User: The target is a bacterial two-component response regulator: MNQRAAVIAVVDDDPQVLESLQELLESAGFTPRTFSSGAAFLAVGLSEVDVLITDIGMPDMDGFELQACVEEKHPHISIFLISGRHEKSDRKSSRTEKILRKPFDGHALLESIRRTLATHH
The starting antibody Fv is: VH: QVQLQQSGPRLVRPSQTLSLTCAISGDSITAKDVLWSWIRQSPSRGLEWLGRTILYNSPSNDYAVSVKSRITVNPDTSRNQFTLQLNSVTPEDTALYYCARFEYGDGSSSRTYWGQGTLVTVSS VL: QSALTQPASVSGSPGQSITISCTGTSSDIVLILLLTWYQQHPDKAPKVLLYYASSRASGVSSRFSGSKSGNTASLTISGLQAEDQADYHCSSLLDDTKLVFGGGTKLTVL

Folding the sequences together gives this model.
């Protein structure tokens, strides 16, 4: 059976986070695509993406705004939101999402991604 | 320091192919998250996007519906440039043609660059 | 018909504030979130004033400000000066990667 490695987009304005997640995802056999902003992802990054991991607290376009854009046009993309230590988030998305707090466990993130991808049929 | 230098003819006869070149300095045509685009401007239609090429990640071309059957945008990585070819031109293709670099990212829209413009007249 | 609609012209006197609107005709919320405002003087290429609807490009005067509400972005120029006489364009991304421009607004400074 031909299987393609899942394409995992990562959006975060912190380059250290992008580098860490890229290394983690590569080590797990995924194909990471990193972006420094939601705008970059929307403009050039949507092709063949299975999962989006985005930081919430970003300048200009935050993770909730990005989620809304993606859910409207590409409902097949599964979205994980990353919350900073000091961010307050009392609201829940009206769509499926998973919120992870920084600092997060890389193993737990990988497990969540694998679980989500197993439901893609 | 990014500069886009346009070149090409200013007069083209109807039914011929309009061909323009945009040479890039201060950046690579393979730059991350960049759309290399052609835009034209006329009094009757204002600014009109024609098409773009992306060479980073998943290379692709896309074109405006109005010209889709007649247009090609060709990147040339060895010369760090990209071209516009517009076939079967008519006088309605008379316009000021621009190439442009659009980048999306953290503060990056302020790094949008336009070529100097080339006024192309389509006339017999 | 563009997906972005602007008034054809606006005018104001020196020292006044004026506002130019740009309204999306599509339900695509990216149109307003990624909206860019350009200023274009005669015989010059457009220059970026604002990106993401309201963020000022480097070197742009604080007299230029942007806002968004619903399906409309607005450019406000306060303290109008003679040099502000120009064409103003909004643009954004439609259908992910297609660039779209509004029809342009000619600002006359009286």
């Amino acid at each position: 059976m031909n299987q393609r490695a899942a394409v995992i987009a990562v959006v975060d304005d912190d380059p250290q986070v992008l580098e860490s997640l890229q290394e983690l995802l590569e080590s797990a056999g995924f194909t990471p695509r990193t972006f420094s902003s939601g705008a970059a992802f929307l403009a050039v990054g949507l092709s063949e993406v299975d999962v989006l991991i985005t930081d919430i607290g970003m300048p200009d376009m935050d993770g909730f705004e990005l989620q809304a854009c993606v859910e409207e046009k590409h409902p097949h993309i599964s979205i994980f939101l990353i919350s900073g230590r000091h961010e307050k988030s009392d609201r829940k998305s009206s769509r499926t999402e998973k919120i992870l707090r920084k600092p997060f466990d890389g193993h737990a993130l990988l497990e969540s991604i694998r679980r989500t991808l197993a439901t893609h049929h | 320091q990014v500069q886009l230098q346009q070149s090409g003819p200013r007069l083209v006869r109807p039914s011929q192919t309009l061909s323009l070149t945009c040479a890039i300095s201060g950046d690579s045509i393979t730059a991350k998250d960049v759309l290399w685009s052609w835009i034209r401007q006329s009094p009757s239609r204002g600014l009109e996007w024609l098409g773009r090429t992306i060479l980073y990640n998943s290379p692709s071309n896309d074109y405006a519906v109005s010209v889709k059957s007649r247009i090609t945008v060709n990147p040339d990585t060895s010369r760090n440039q990209f071209t516009l070819q517009l076939n079967s031109v008519t006088p309605e293709d008379t316009a000021l043609y621009y190439c442009a670099r659009f980048e999306y990212g953290d503060g990056s829209s302020s790094r949008t660059y336009w070529g100097q413009g080339t006024l192309v007249t389509v006339s017999s | 018909q563009s997906a972005l609609t602007q008034p054809a012209s606006v005018s104001g006197s020196p020292g006044q504030s004026i506002t130019i609107s740009c309204t999306g005709t599509s339900s695509d919320i990216v149109l307003i979130l990624l909206l860019t405002w350009y200023q274009q003087h005669p015989d010059k290429a457009p220059k970026v004033l604002l990106y993401y609807a309201s963020s000022r490009a480097s070197g742009v005067s604080s007299r230029f400000s942007g806002s968004k509400s619903g399906n409309t972005a607005s450019l406000t120029i306060s303290g109008l000066q003679a040099e502000d006489q120009a064409d103003y364009h909004c643009s954004s991304l439609l259908d992910d990667t297609k660039l779209v421009f509004g029809g342009g607004t000619k600002l006359t400074v009286l």
Where do they meet?

Expert: Every structure and outcome here is computed, not measured. Numbering is sequential along each chain, and binder residues are marked heavy or light.

Both chains cover a nonpolar target helix carrying A39, A40, L42, A43 and V44. The light chain also reaches target D60, M61, C69 and K73.

User: What happens in the first trial, with S to T at heavy position 58, V to P at light 30 and Y to R at light 52?

Expert: The predicted effect is strongly negative. Light V30 originally touches target C69, and light Y52 lies against A39 and D60, while heavy S58 has no steady partner. The variant cannot be placed confidently, so contacts cannot identify the cause.

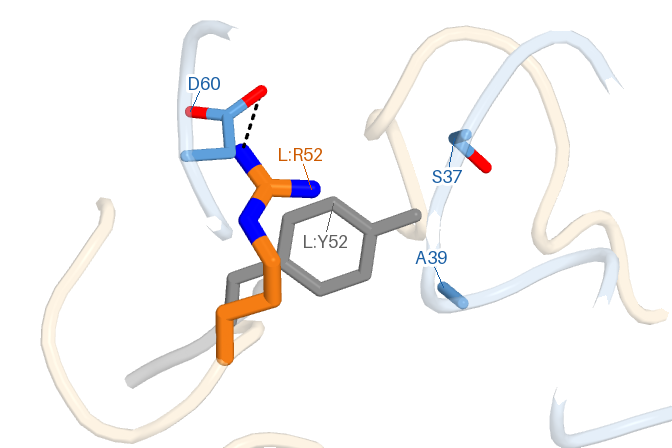
Y to R at light 52 near target S37, A39 and D60, with the old side chain gray, the new orange and target residues blue. Dashes in these pictures mark polar contacts in a single prediction; the description keeps to bonds found in a majority of the models.

User: And Y to E at heavy 104, Y to F at light 52 and D to S at light 96?

Expert: These are expected to hurt badly, and no reliable pose emerges. Possible costs include putting a charge where heavy Y104 meets target A39 and A43, and removing light D96's salt bridge to K73.

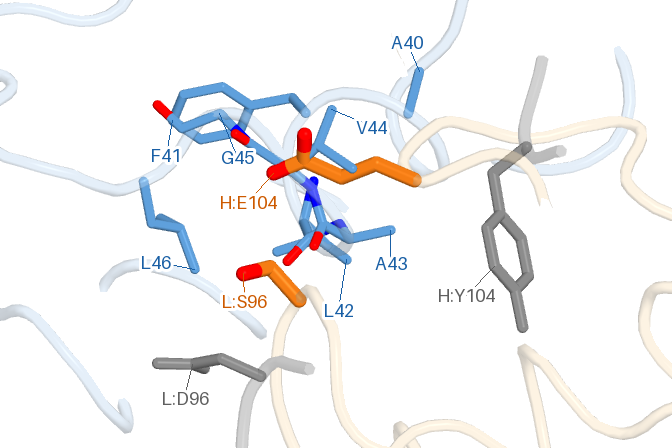
Y to E at heavy 104 and D to S at light 96, overlaid on the earlier pose beside target A40 through L46.

User: What about Y to F at heavy 104 with D to T at heavy 106?

Expert: The pair is predicted to stabilize the complex and gives the new working design. Heavy F104 still covers target A39 and A43, and its backbone hydrogen-bonds to S37. Heavy T106 rests against P59, which the aspartate only grazes. Removing a negative charge near target D13 and D60 may help, though neither change is isolated.

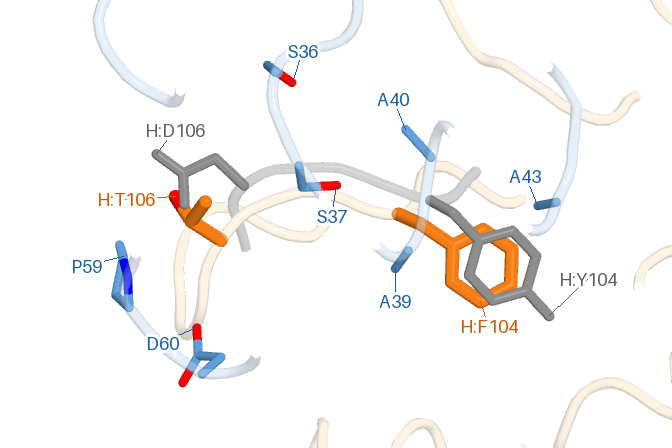
Y to F at heavy 104 and D to T at heavy 106, with target S37, A39, A43 and P59.

User: Next, L to I at heavy 35 and L to R at light 93?

Expert: The predicted effect is very negative. Heavy L35 meets target V44 and light L93 meets A43, but the variant's placement is uncertain. A long, charged arginine may suit this nonpolar patch poorly.

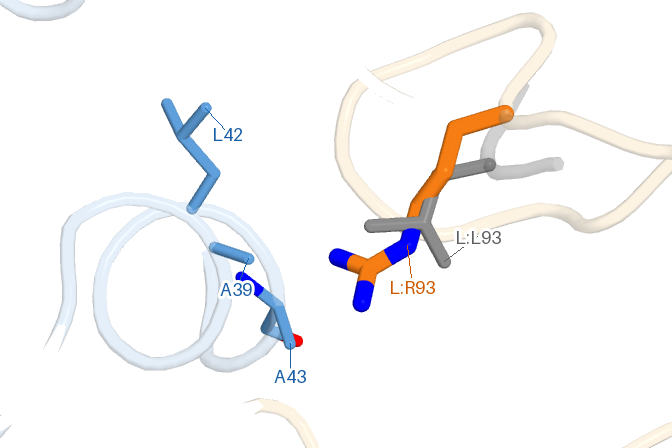
L to R at light 93, beside target A39, L42 and A43.

User: How about L to I at light 34 with L to Y at light 93?

Expert: Together they are predicted to destabilize the complex greatly. Light 34 trades target A39 and M61 for L42, and light 93 loses A43 without finding another steady partner. Heavy K32 also loses its hydrogen bonds to T34, suggesting that the new shapes disturb the wider fit.

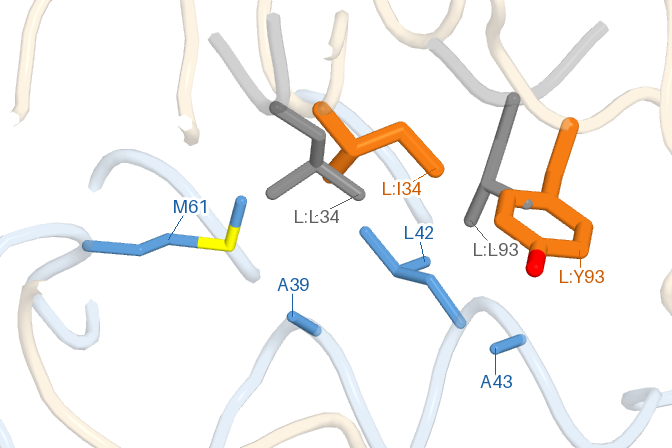
L to I at light 34 and L to Y at light 93, with target A39, L42, A43 and M61.

User: And F to H at heavy 104 alone?

Expert: This is expected to hurt severely. Phenylalanine covers target A39 and A43, whereas histidine leaves no dependable pose. The alanines' methyl groups probably favor a larger, less polar ring.

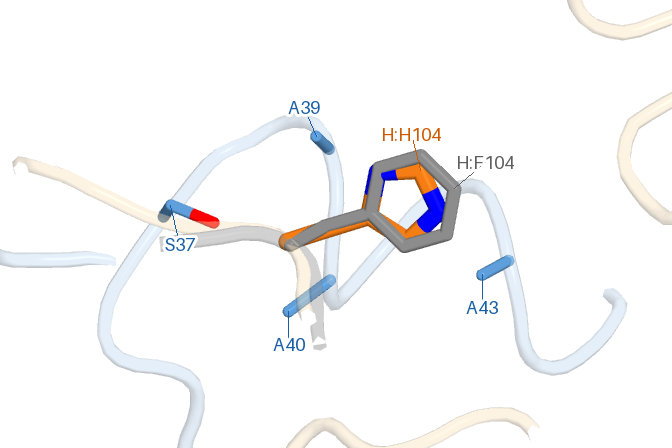
F to H at heavy 104, near target S37, A39, A40 and A43.

User: What of W to Y at heavy 36, F to Y at heavy 104 and I to L at light 29?

Expert: The predicted effect is positive, and all three enter the working design. Heavy Y104 adds target A40 to A39 and A43, while heavy G105 takes over the backbone bond to S37. Light L29 keeps A68 but releases C69, and heavy 36 has no steady target contact either way. Fuller coverage of the helix may contribute, but no single change can be credited.

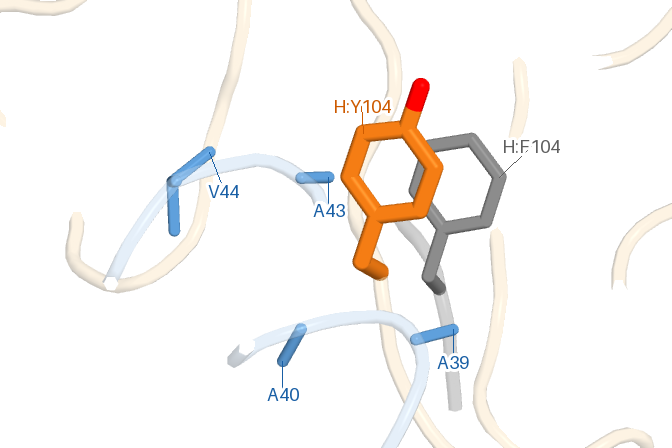
F to Y at heavy 104, with target A39, A40, A43 and V44.

User: Then K to Q at heavy 32, Y to L at heavy 104 and L to W at light 34?

Expert: This set is expected to hurt. Heavy Q32 preserves the bond to target T34's backbone, but heavy L104 no longer reaches A43. Light W34 gains a hydrogen bond to A39's backbone, while it and light L33 both lose M61. The lost packing may outweigh the new bonds.

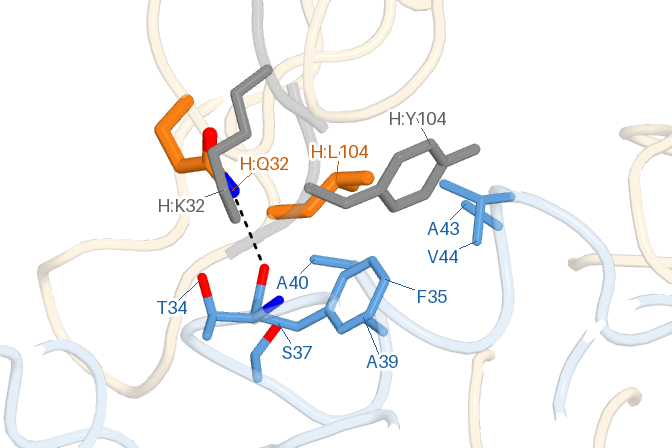
Y to L at heavy 104 and K to Q at heavy 32, with target T34, A39, A40 and A43.

User: What follows from Y to N at heavy 104 and Y to W at light 52?

Expert: They are predicted to destabilize the complex sharply. Both tyrosines border target A39, and light Y52 also meets D60 and M61. Without a trustworthy pose, the new contacts are unknown.

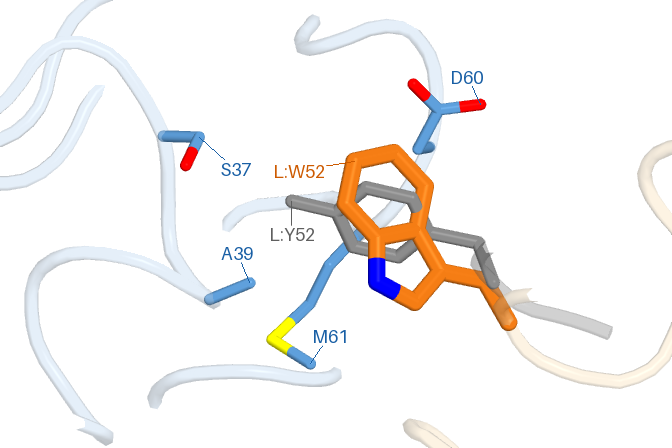
Y to W at light 52, near target S37, A39, D60 and M61.

User: Suppose Y to N at heavy 104 comes with I to L at heavy 54 and L to I at light 29?

Expert: Again the predicted effect is strongly negative. Heavy N104 keeps target A40 and bonds to S37 through its backbone, but loses A39 and A43. Heavy L54 retains V44, and light I29 shifts from A68 to C69 and E72. Losing the ring is a plausible cause, though light S55's bond to D60 also disappears.

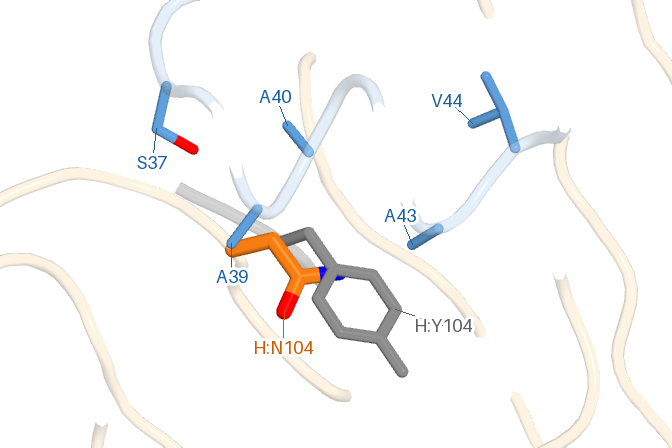
Y to N at heavy 104, beside target S37, A39, A40 and A43.

User: And V to L at heavy 34, L to F at light 34 and T to S at light 97?

Expert: The combination is expected to hurt. Heavy 34 still only brushes target V44, and light S97 gains a bond to A43's backbone. Light F34 loses M61, as isoleucine and tryptophan do there, hinting that leucine's shape fits best.

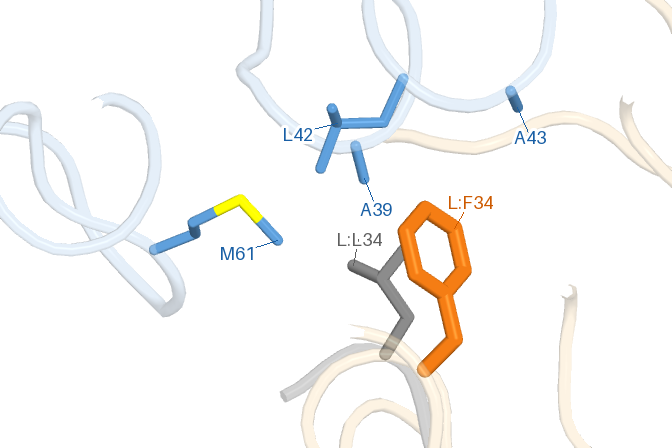
L to F at light 34, with target A39, L42, A43 and M61.

User: What does S to A at heavy 58 do?

Expert: The predicted effect is about neutral, so the working design keeps serine. Removing the hydroxyl costs a hydrogen bond to target R33, which apparently contributes little.

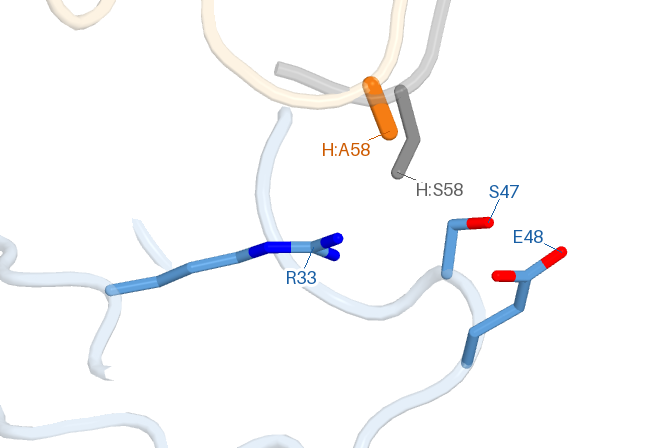
S to A at heavy 58, near target R33, S47 and E48.

User: And D to W at light 96?

Expert: It is predicted to destabilize the complex. Tryptophan spreads across target L42, L46, C69, V70, K73 and H74, but gives up aspartate's salt bridge to K73 and hydrogen bond to H74. Those polar links seem worth more than extra surface, even with light D95 now pairing with K73.

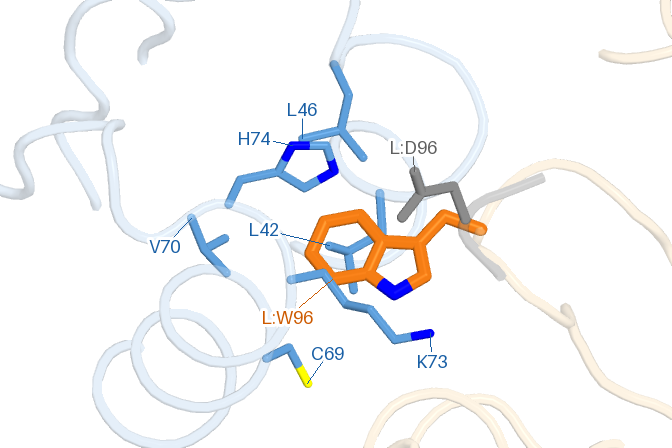
D to W at light 96, among target L42, L46, K73 and H74.

User: How does L to A at heavy 35 fare?

Expert: It is expected to help and joins the working design. Alanine nearly loses leucine's contact with target V44, yet heavy R52 and light Y52 gain hydrogen bonds to the backbones of A43 and A39, respectively. Less bulk may let the helix settle closer.

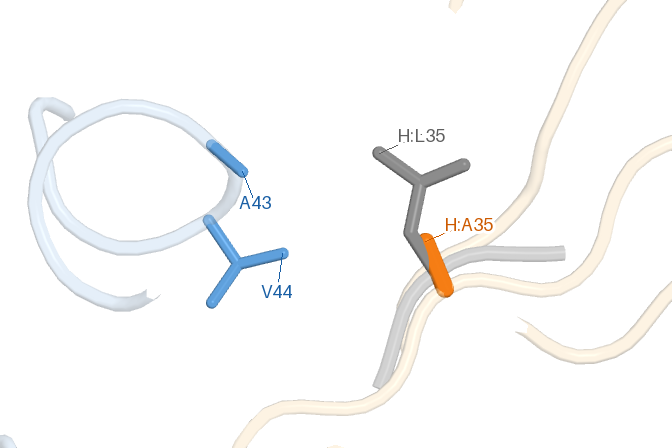
L to A at heavy 35, beside target A43 and V44.

User: What about T to F at heavy 106?

Expert: Here the predicted effect is negative. The ring keeps target P59 and adds D13, but heavy G105's bond to S37, light Y52's bond to A39 and light D96's salt bridge vanish. Despite gains elsewhere, its bulk may shift the interface unfavorably.

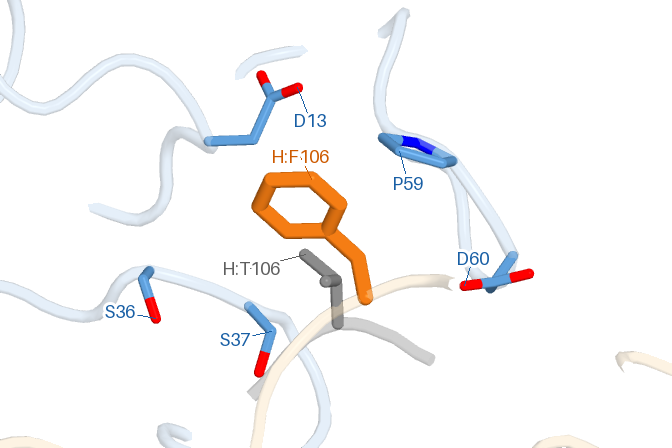
T to F at heavy 106, with target D13, S37, P59 and D60.

User: And V to L at light 30?

Expert: That change is expected to hurt. The longer side chain meets target L42 instead of C69, while heavy Y104's contact with A39 and light Y52's bond to it are lost, possibly through crowding.

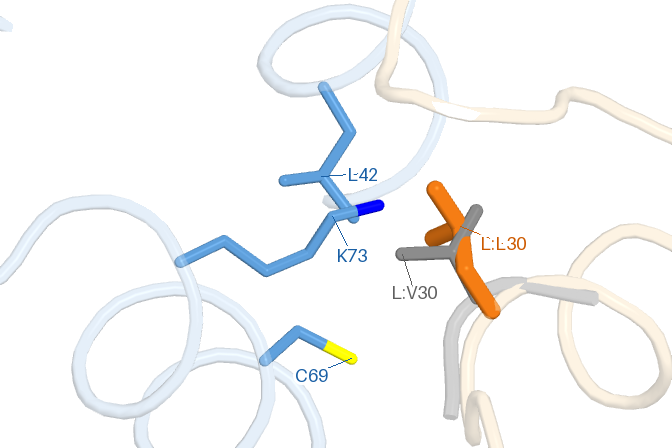
V to L at light 30, near target L42, C69 and K73.

User: Which design ranks best overall, and what does this target want?

Expert: The best carries L to A at heavy 35, W to Y at heavy 36, D to T at heavy 106 and I to L at light 29. Their combined predicted effect is strongly positive against the start, with a confidently modelled interface.

Its sequence is: VH: QVQLQQSGPRLVRPSQTLSLTCAISGDSITAKDVAYSWIRQSPSRGLEWLGRTILYNSPSNDYAVSVKSRITVNPDTSRNQFTLQLNSVTPEDTALYYCARFEYGTGSSSRTYWGQGTLVTVSS VL: QSALTQPASVSGSPGQSITISCTGTSSDLVLILLLTWYQQHPDKAPKVLLYYASSRASGVSSRFSGSKSGNTASLTISGLQAEDQADYHCSSLLDDTKLVFGGGTKLTVL

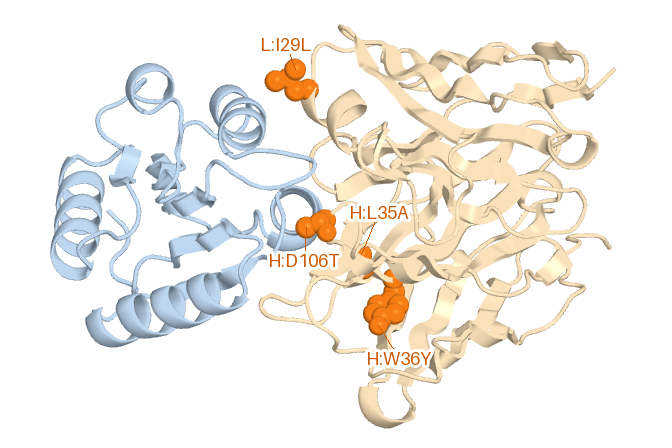
The final complex, with the target pale blue, the binder pale orange and side chains differing from the start as orange spheres.

The predictions favor closely fitted nonpolar cover for target A39 through V44: tyrosine or phenylalanine at heavy 104, supported by light L34, Y52 and L93, although those three are only varied alongside other changes. They prefer small side chains nearby, with alanine at heavy 35, threonine at heavy 106 against target P59, and valine at light 30 against C69. At light 96, they favor aspartate facing target K73 and H74.

They argue against histidine at heavy 104, and probably asparagine or glutamate too, and against extra bulk at heavy 35, heavy 106, light 30 or light 96, even when it touches more of the target.